# Side-chain replacements in an antibody against a Bacteroidota toxin

The site on this toxin, from an unclassified member of the Bacteroidota, posed a problem of mixed chemistry. Acidic and basic residues lay among aromatic and aliphatic ones, so a binder had to cover nonpolar surface without burying unpaired charges. The binder was an antibody Fv. All structures and changes in binding were computed, and none was confirmed by measurement.

Target, possibly a single domain of the toxin: MKLSDHAKFKLEIYNISELKIINTCRMSAAEYFDKLEGSHIKIIEIQKKLFAVVYNKESQLIITVYKTDLKTIKNRQKIKDGFNI

Starting Fv: VH: EVQLVESGAEVKKPGASVKVSCKASGYTDLDYDIHWVRQAPGQRLEWMGWIRMIARNTKYSQKFQDRVTITRDTSASTAYMELSSLRSEDTAIYYCARRESPHRALLSDNPDAGKIYWGQGTLVTVSS VL: QSALTQPASVSGSPGQSITISCTGTSSDVGNYNIFSWFQQHPGKAPKLMLYDVSKRPSGVSSRFSGSKSGNTASLTISGLQAEDEADYYCSSIGRGGSMVFGGGTKLTVL

Structure prediction before any mutation:
């Protein structure tokens, strides 16, 4: 996996190393496909914090990263036409 | 607070093109979409398309897809909408609007992720 | 034909409460809790009154409230005032992440 320049900028804000996020994405992650946007999303945990990683599956490029939490993810999974895995 | 500033009013002749700009104030974070929405006199709001500022990908309404091009300059935090082959019925106020992408709005712990910010509007008049 | 249906007009007297409805007509519209309401005075840009169904931005009066039941979102304005006279648009997310607008509701304060 590679990081876009914007994803690198986001990691600096969150104080996360590039190697840490790449390795965490490879090991184990909950995966989603966003039907409205046609994008792939991994949910990962780093230092007891949850992050959503938006990536291109073909190029393996990490486009951006968002901070999230378990409550937000659970609430989104309850939405009728939310994410598909 | 996010502010969107659009370019000034334009007067065009039929068959010409217009390019409207939309600049976001003071931001380096590009995790948003810029939508273009128009409103002809006495008419409802009409969505034209969007651009995702990071990935540069676009979606266009079927009505406008043959005539509209949406672009961006990330170093200037600016999106552009160009409408070609102008007709008198294209006379309208053209708004830009900023919204987080649906996946971010659904997954972010940011309580403001669902907010929508509007530009002031750009009047485009098409007359001979 | 709008994918979001609003009444064309609604009226009320100062001090009363009124409700404007917004109903999705497609299974792809209104399935998320992503309904917004905009107020538009003549010659002005739309102003965000509510987002995510019921959240108020700072600077919006608590007289404006929102709810949703199924595919129908509702805007309620309590303590109606003359300055509330405007067009009101609901909005949601459509296919491809588009903005979908209702046809608008003209609120008249009598």
């Amino acid at each position: 996996m590679k990081l876009s320049d914007h994803a690198k900028f986001k990691l600096e804000i969150y104080n996360i190393s590039e190697l840490k996020i790449i390795n965490t994405c490879r090991m184990s992650a909950a995966e989603y496909f966003d039907k409205l946007e046609g994008s792939h999303i991994k949910i990962i945990e780093i230092q007891k914090k949850l992050f959503a990683v938006v990536y291109n599956k073909e190029s393996q490029l990490i486009i951006t990263v968002y901070k999230t939490d378990l409550k937000t993810i659970k609430n989104r999974q309850k939405i009728k036409d939310g994410f598909n895995i | 607070e996010v502010q969107l500033v659009e370019s000034g009013a334009e007067v065009k002749k039929p068959g010409a093109s217009v390019k409207v700009s939309c600049k976001a104030s003071g931001y380096t974070d590009l995790d948003y979409d810029i939508h273009w929405v128009r409103q002809a006199p006495g008419q409802r709001l009409e969505w034209m398309g969007w651009i995702r500022m990071i990935a540069r990908n676009t979606k266009y309404s079927q009505k406008f897809q043959d005539r509209v091009t949406i672009t961006r300059d990330t170093s200037a935090s600016t999106a552009y909408m160009e409408l070609s082959s102008l007709r008198s019925e294209d006379t309208a106020i053209y708004y830009c609007a900023r919204r987080e992408s649906p996946h971010r709005a659904l997954l972010s712990d940011n309580p403001d992720a669902g907010k929508i910010y509007w530009g002031q509007g750009t009047l485009v008049t098409v007359s001979s | 034909q709008s994918a979001l249906t609003q009444p064309a007009s609604v009226s009320g007297s100062p001090g009363q409460s009124i409700t404007i409805s917004c109903t999705g007509t497609s299974s792809d519209v209104g399935n998320y809790n992503i309904f917004s309401w905009f107020q538009q005075h003549p010659g002005k840009a739309p102003k965000l009154m509510l987002y995510d169904v019921s959240k108020r931005p700072s600077g919006v009066s608590s007289r404006f409230s929102g709810s949703k039941s199924g595919n129908t979102a509702s805007l309620t304005i309590s303590g109606l005032q003359a300055e509330d006279e405007a067009d009101y648009y609901c909005s949601s997310i459509g296919r491809g992440g588009s903005m979908v607008f209702g046809g608008g509701t003209k609120l008249t304060v009598l």

Numbering runs sequentially along each chain. Binder residues carry H: (heavy) or L: (light), and target residues have no prefix. Each mutant was built on and compared with the working design, the best obtained up to that point.

## The heavy-chain loops along T64–K67

H:S108→R was a predicted loss for binding. The serine, in CDR-H3, had only grazed K67 and T72. The mutant could not be placed reliably, but a long cationic side chain may have been unwelcome beside K67.

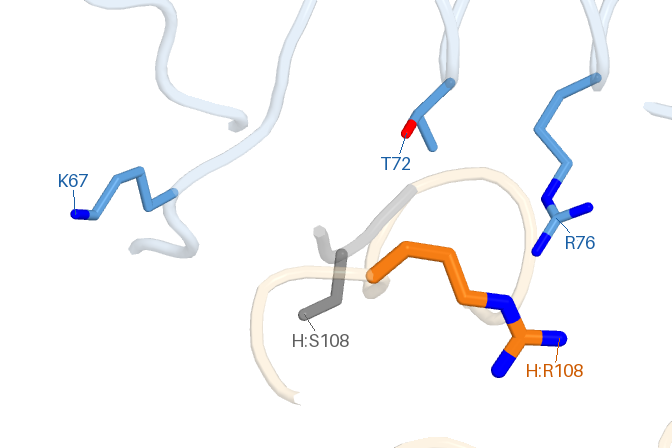
H:S108→R, laid onto the earlier design's pose, is shown near K67, T72 and R76, with the old side chain gray, the new one orange and target residues blue. These views use one predicted model apiece and draw its polar contacts as dashes; a bond that most other predictions lack is treated as absent in the text.

H:L30→Y with H:R104→I left the modelled hold on the target looser than in the working design. H:L30, in CDR-H1, had brushed H6, while H:R104, in CDR-H3, had packed on Y66 close to the like charge of K10. Any relief of that repulsion evidently did not suffice. The new pose was uncertain, and neither replacement could be blamed alone.

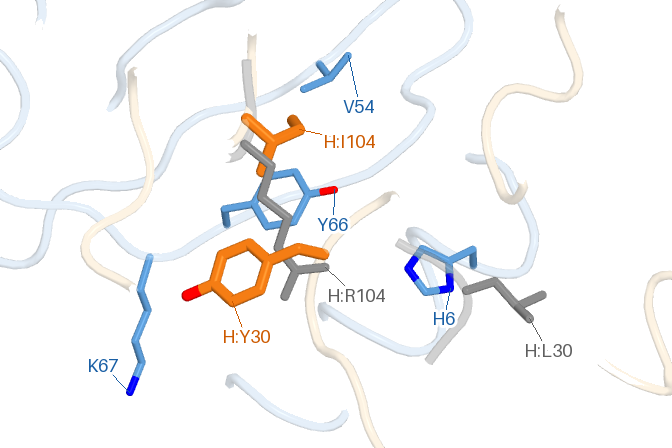
H:R104→I and H:L30→Y are shown with H6, V54, Y66 and K67.

In the mutant combining H:D31→W, H:H103→A and H:A105→Y, predicted recognition was poorer. H:D31 had formed a salt bridge with K10 and hydrogen bonds to H6 and T64. H:H103 had hydrogen-bonded to E37 and Y66 and packed on V54, and the backbone of H:A105 had bonded to R76. No dependable pose emerged, but tryptophan and alanine were unlikely to reproduce the polar contacts of the aspartate and histidine.

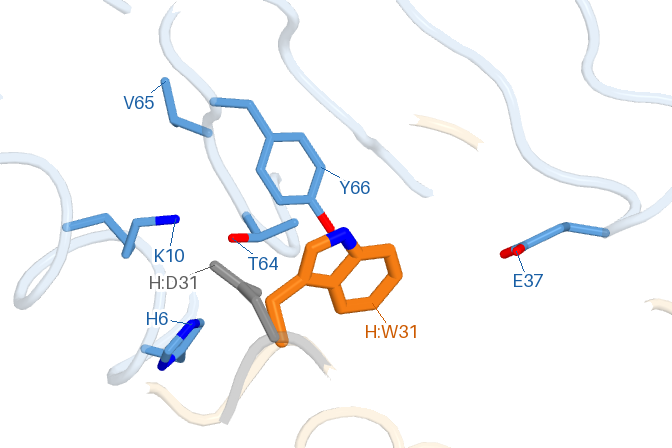
H:D31→W, laid onto the earlier design's pose, is shown with H6, K10, E37, T64 and Y66.

Computed affinity after H:T28→Y and H:D31→I stood below that of the working design. H:T28 had made only marginal contact with F9. Isoleucine could supply neither the charge nor the side-chain hydrogen bonds of H:D31, a plausible cause of the decline, although the pose was unresolved and the tyrosine may have contributed.

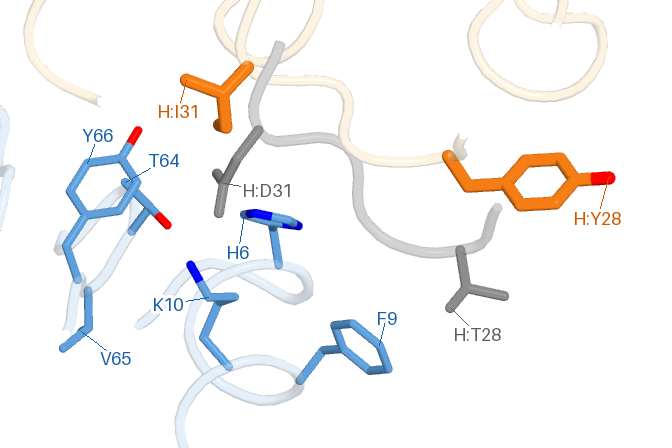
H:D31→I and H:T28→Y are shown with H6, F9, K10, T64 and Y66.

## The margins of the footprint

Together, H:D29→E, H:I54→L and L:Y32→F were predicted to be about binding-neutral. H:D29 had lain loosely against H6, F9 and K10. H:I54, in CDR-H2, had packed on H6 and I63, and L:Y32, in CDR-L1, on L36, I79 and D81. Each replacement preserved charge or nonpolar character, which may explain the tolerance, though the new contacts could not be established. The mutant was not retained.

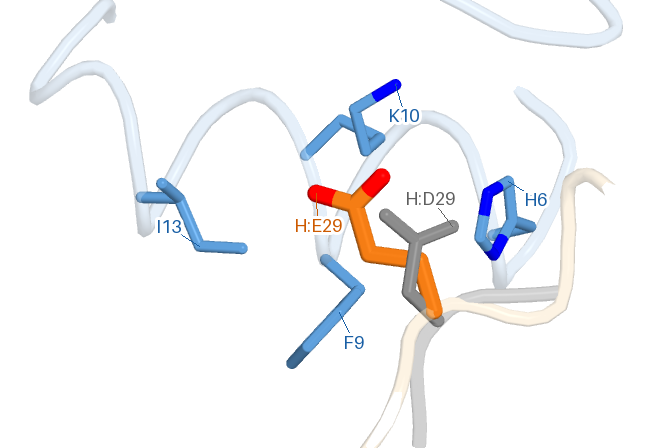
H:D29→E is shown with H6, F9, K10 and I13.

H:D29→H, H:P102→N and H:S108→W together loosened the predicted hold. They removed an acid near K10, exchanged a CDR-H3 proline that had packed on L36 and E37 for a polar amide, and put a large ring beside K67. Without a trustworthy pose, these effects could not be separated.

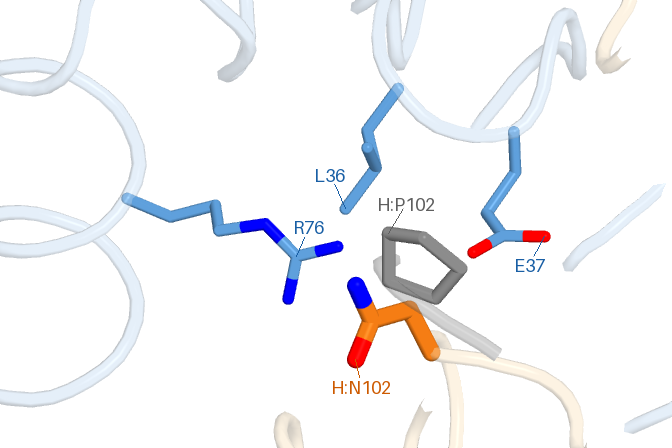
H:P102→N is shown with L36, E37 and R76.

In the H:I54→S mutant, computed recognition roughly equalled that of the working design. Serine still packed on H6 but no longer reached I63, and L:G96 gained a backbone hydrogen bond with L36. The I63 contact was apparently dispensable, or else its loss was offset. Isoleucine was kept.

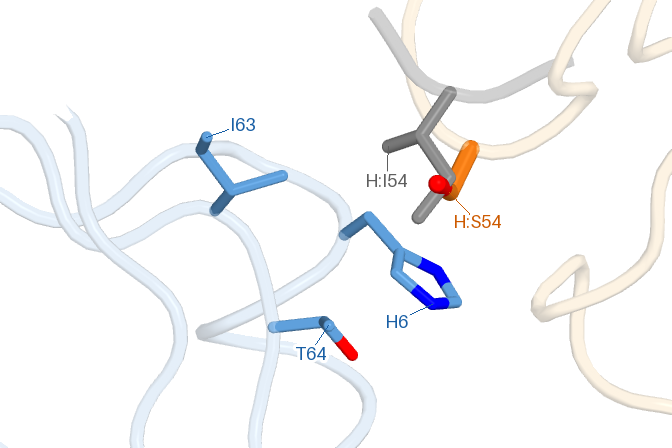
H:I54→S is shown with H6, I63 and T64.

Predicted affinity after H:D109→P fell below that of the working design. This CDR-H3 aspartate had packed on K67 and T68 and made a backbone-to-backbone hydrogen bond with K67, though it lay near the like charge of D69. The mutant's placement was doubtful. Proline lacks an amide hydrogen and restricts the main chain, so it may have disrupted the backbone pairing.

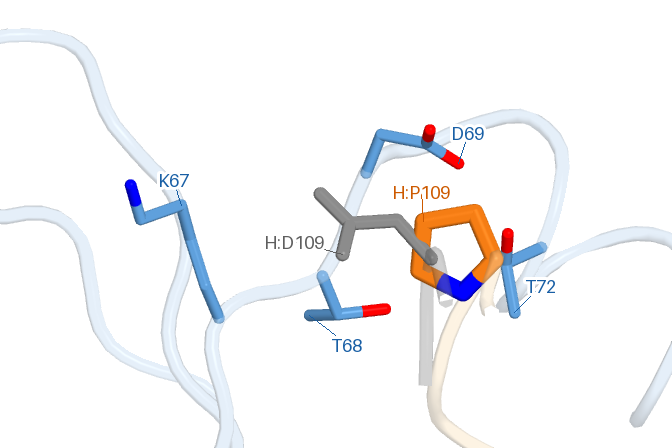
H:D109→P is shown with K67, T68, D69 and T72.

## The loops bearing L36 and D81

L:N31→G was a large predicted gain for binding and became the working design. The asparagine, in CDR-L1, had skimmed I79, K80 and D81, whereas glycine only grazed D81. Elsewhere, L:D52 gained a salt bridge with R76, H:S108 packed on Y66, and L:G96 formed a backbone hydrogen bond with L36. H:D31 lost contact with H6, and H:H103 its packing on E37. Since glycine added no contact itself, its small size or backbone freedom probably let the Fv seat differently.

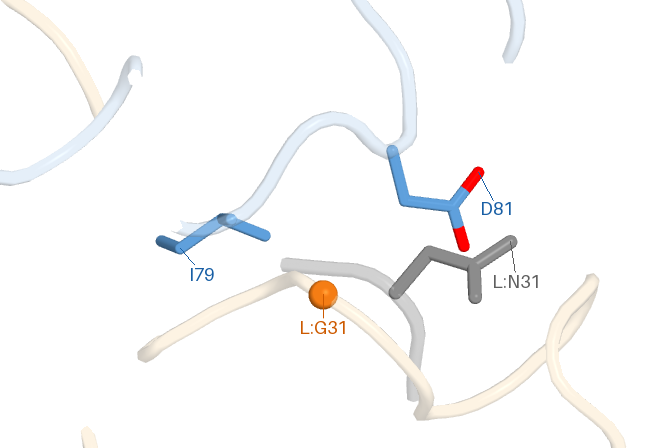
L:N31→G is shown with I79 and D81, the old binder laid onto the new pose.

H:P102→R, L:R95→S and L:M99→L together left the modelled hold much tighter, and all were carried forward. Where proline had packed on L36 and E37, arginine formed a salt bridge with D81, packed on E37 and D81, and hydrogen-bonded to E37 and R76 through main-chain atoms. The acidic neighbors plausibly outweighed the nearby positive charge of R76. In CDR-L3, L:R95 had only brushed L36, and neither new residue made steady contact.

The pose also shifted. H:L30 came to pack on H6, H:D31 moved its hydrogen bond from T64 to Y66, and H:H103 lost a bond to D34 and its packing on I41. The arginine offered the most direct explanation for the gain, but its share was not isolated.

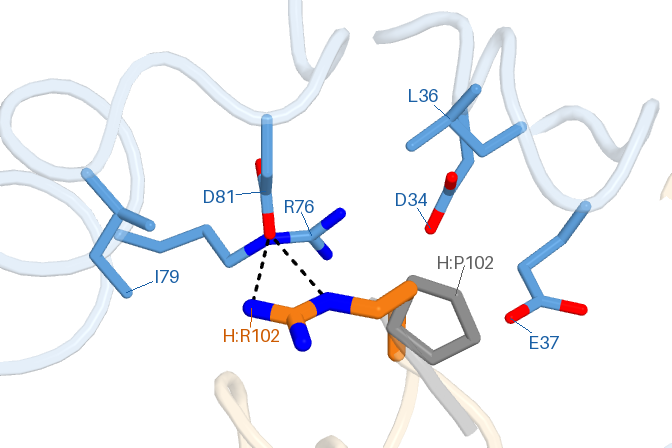
H:P102→R is shown with D34, L36, E37, R76, I79 and D81.

## The H6 helix and the central contacts of CDR-H3

In the mutant carrying H:D29→E and H:D31→Q, predicted recognition was far poorer than in the working design. H:D29 by then hydrogen-bonded to H6 and formed a salt bridge with K10. Glutamate kept both interactions and added packing on H6 and Y66. Glutamine, however, packed only on T64, giving up the aspartate's hydrogen bond and packing with Y66. This pointed to H:D31→Q as the likelier cause, consistent with the earlier losses involving that position.

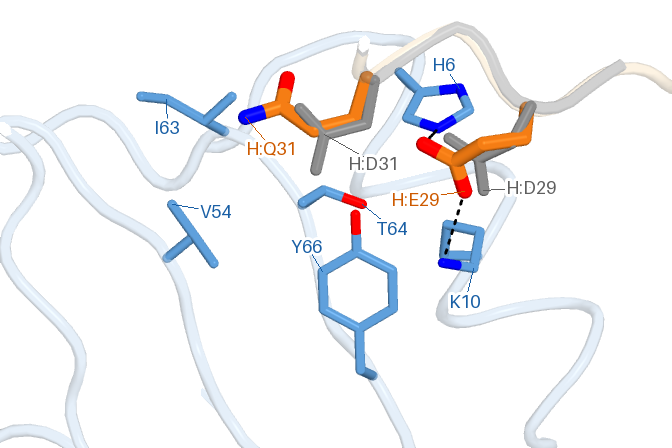
H:D29→E and H:D31→Q are shown with H6, K10, I63, T64 and Y66.

Computed affinity after H:R102→L and L:N33→G stood far below that of the working design. Leucine packed on L36 and kept the backbone bond to E37, but the D81 salt bridge and the bond to R76 disappeared. Glycine lost the asparagine's light contact with I79 and K80. The pose shifted, taking H:D31 from Y66 back to T64 and breaking a hydrogen bond from H:R52 to the E37 backbone. The result supported a role for the arginine's charge, although the glycine may have shared responsibility.

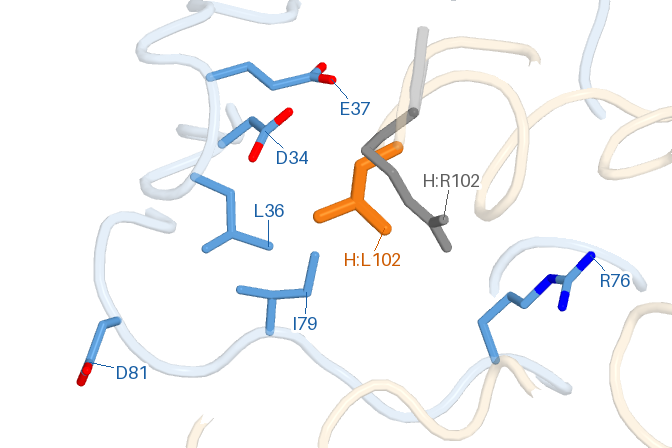
H:R102→L is shown with D34, L36, E37, R76, I79 and D81.

H:L106→H was a large predicted loss for binding. In the working design, this leucine filled a mostly hydrophobic pocket formed by I41, A52, I73, R76 and F83, which H:L107 had partly occupied at the start. Its backbone also bonded to T68. Histidine made no steady contact, and packing of H:R52 on E37 and of H:R102 on D81 was lost too. The polar, flat ring was presumably a poor match for the pocket.

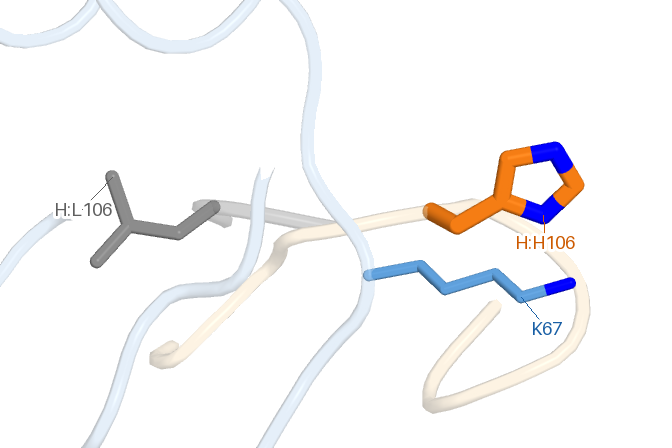
H:L106→H is shown with K67, the old binder laid onto the new pose.

H:I54→V with H:L107→Y left the predicted hold tighter, and both entered the working design. Valine packed on H6 and I63 as isoleucine had, and tyrosine packed on Y66 as leucine had. Elsewhere, H:D31 gained packing on T64, and H:S108 a hydrogen bond to the K67 backbone. Aromatic packing against Y66 may have helped, but the contacts did not show which replacement mattered.

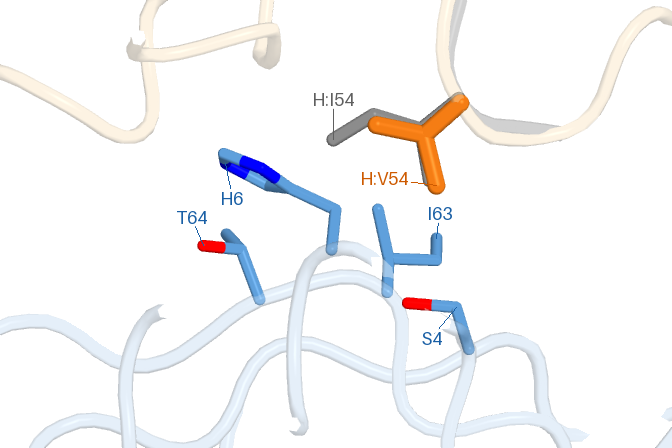
H:I54→V is shown with S4, H6, I63 and T64.

In the H:R104→G mutant, modelled recognition was far poorer, and the arginine was kept. Both residues only grazed Y66, so direct contact did not explain the result. H:Y107 gained packing on K67, but H:H103 lost its packing on D34, and H:S108 its hydrogen bonds with the K67 backbone. Glycine may have made CDR-H3 too flexible to maintain them.

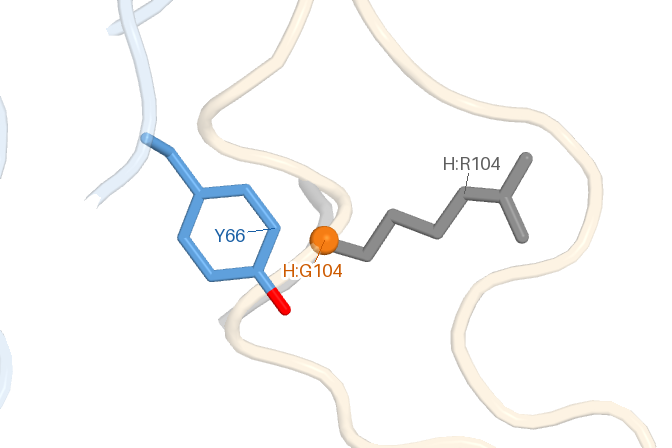
H:R104→G is shown with Y66.

## The assembled interface

The best design carried H:I54→V, H:P102→R, H:L107→Y, L:N31→G, L:R95→S and L:M99→L. It was predicted to bind far better than the starting Fv, and its interface was modelled with confidence.

Final Fv: VH: EVQLVESGAEVKKPGASVKVSCKASGYTDLDYDIHWVRQAPGQRLEWMGWIRMVARNTKYSQKFQDRVTITRDTSASTAYMELSSLRSEDTAIYYCARRESRHRALYSDNPDAGKIYWGQGTLVTVSS VL: QSALTQPASVSGSPGQSITISCTGTSSDVGGYNIFSWFQQHPGKAPKLMLYDVSKRPSGVSSRFSGSKSGNTASLTISGLQAEDEADYYCSSIGSGGSLVFGGGTKLTVL

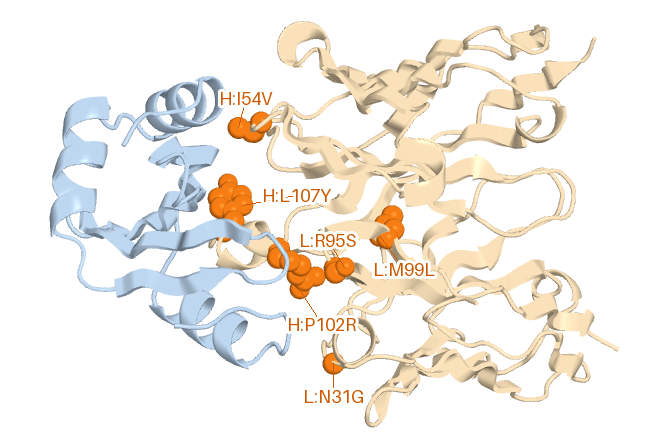
The whole final complex is shown with the target pale blue, the binder pale orange and the side chains that differ from the start as orange spheres.

The predictions favored an interface centered on CDR-H3, with an aliphatic H:L106 in the pocket lined by I41, A52, I73 and F83. Around it, they favored positive charge facing the target's acids, with H:R102 at D81 and H:R52 and H:R99 at E37. H:H103 packed on V54 and Y66 and hydrogen-bonded to S39, H:Y107 lay against Y66, and a small H:S108 paired with the K67 backbone.

At the edges, the models favored an acid at H:29 for H6 and K10, and a short H:D31 against T64 and Y66. H:54 tolerated several side chains. In CDR-L1, glycine was preferred at L:31, while L:Y32, L:N33 and L:I34 covered L36 and the K80–G82 loop.

The clearest things to avoid, according to the predictions, were histidine at H:106, glycine at H:104, arginine at H:108 and proline at H:109. Replacing H:D31 or H:R102 was also disfavored, although that evidence came only from combined mutants.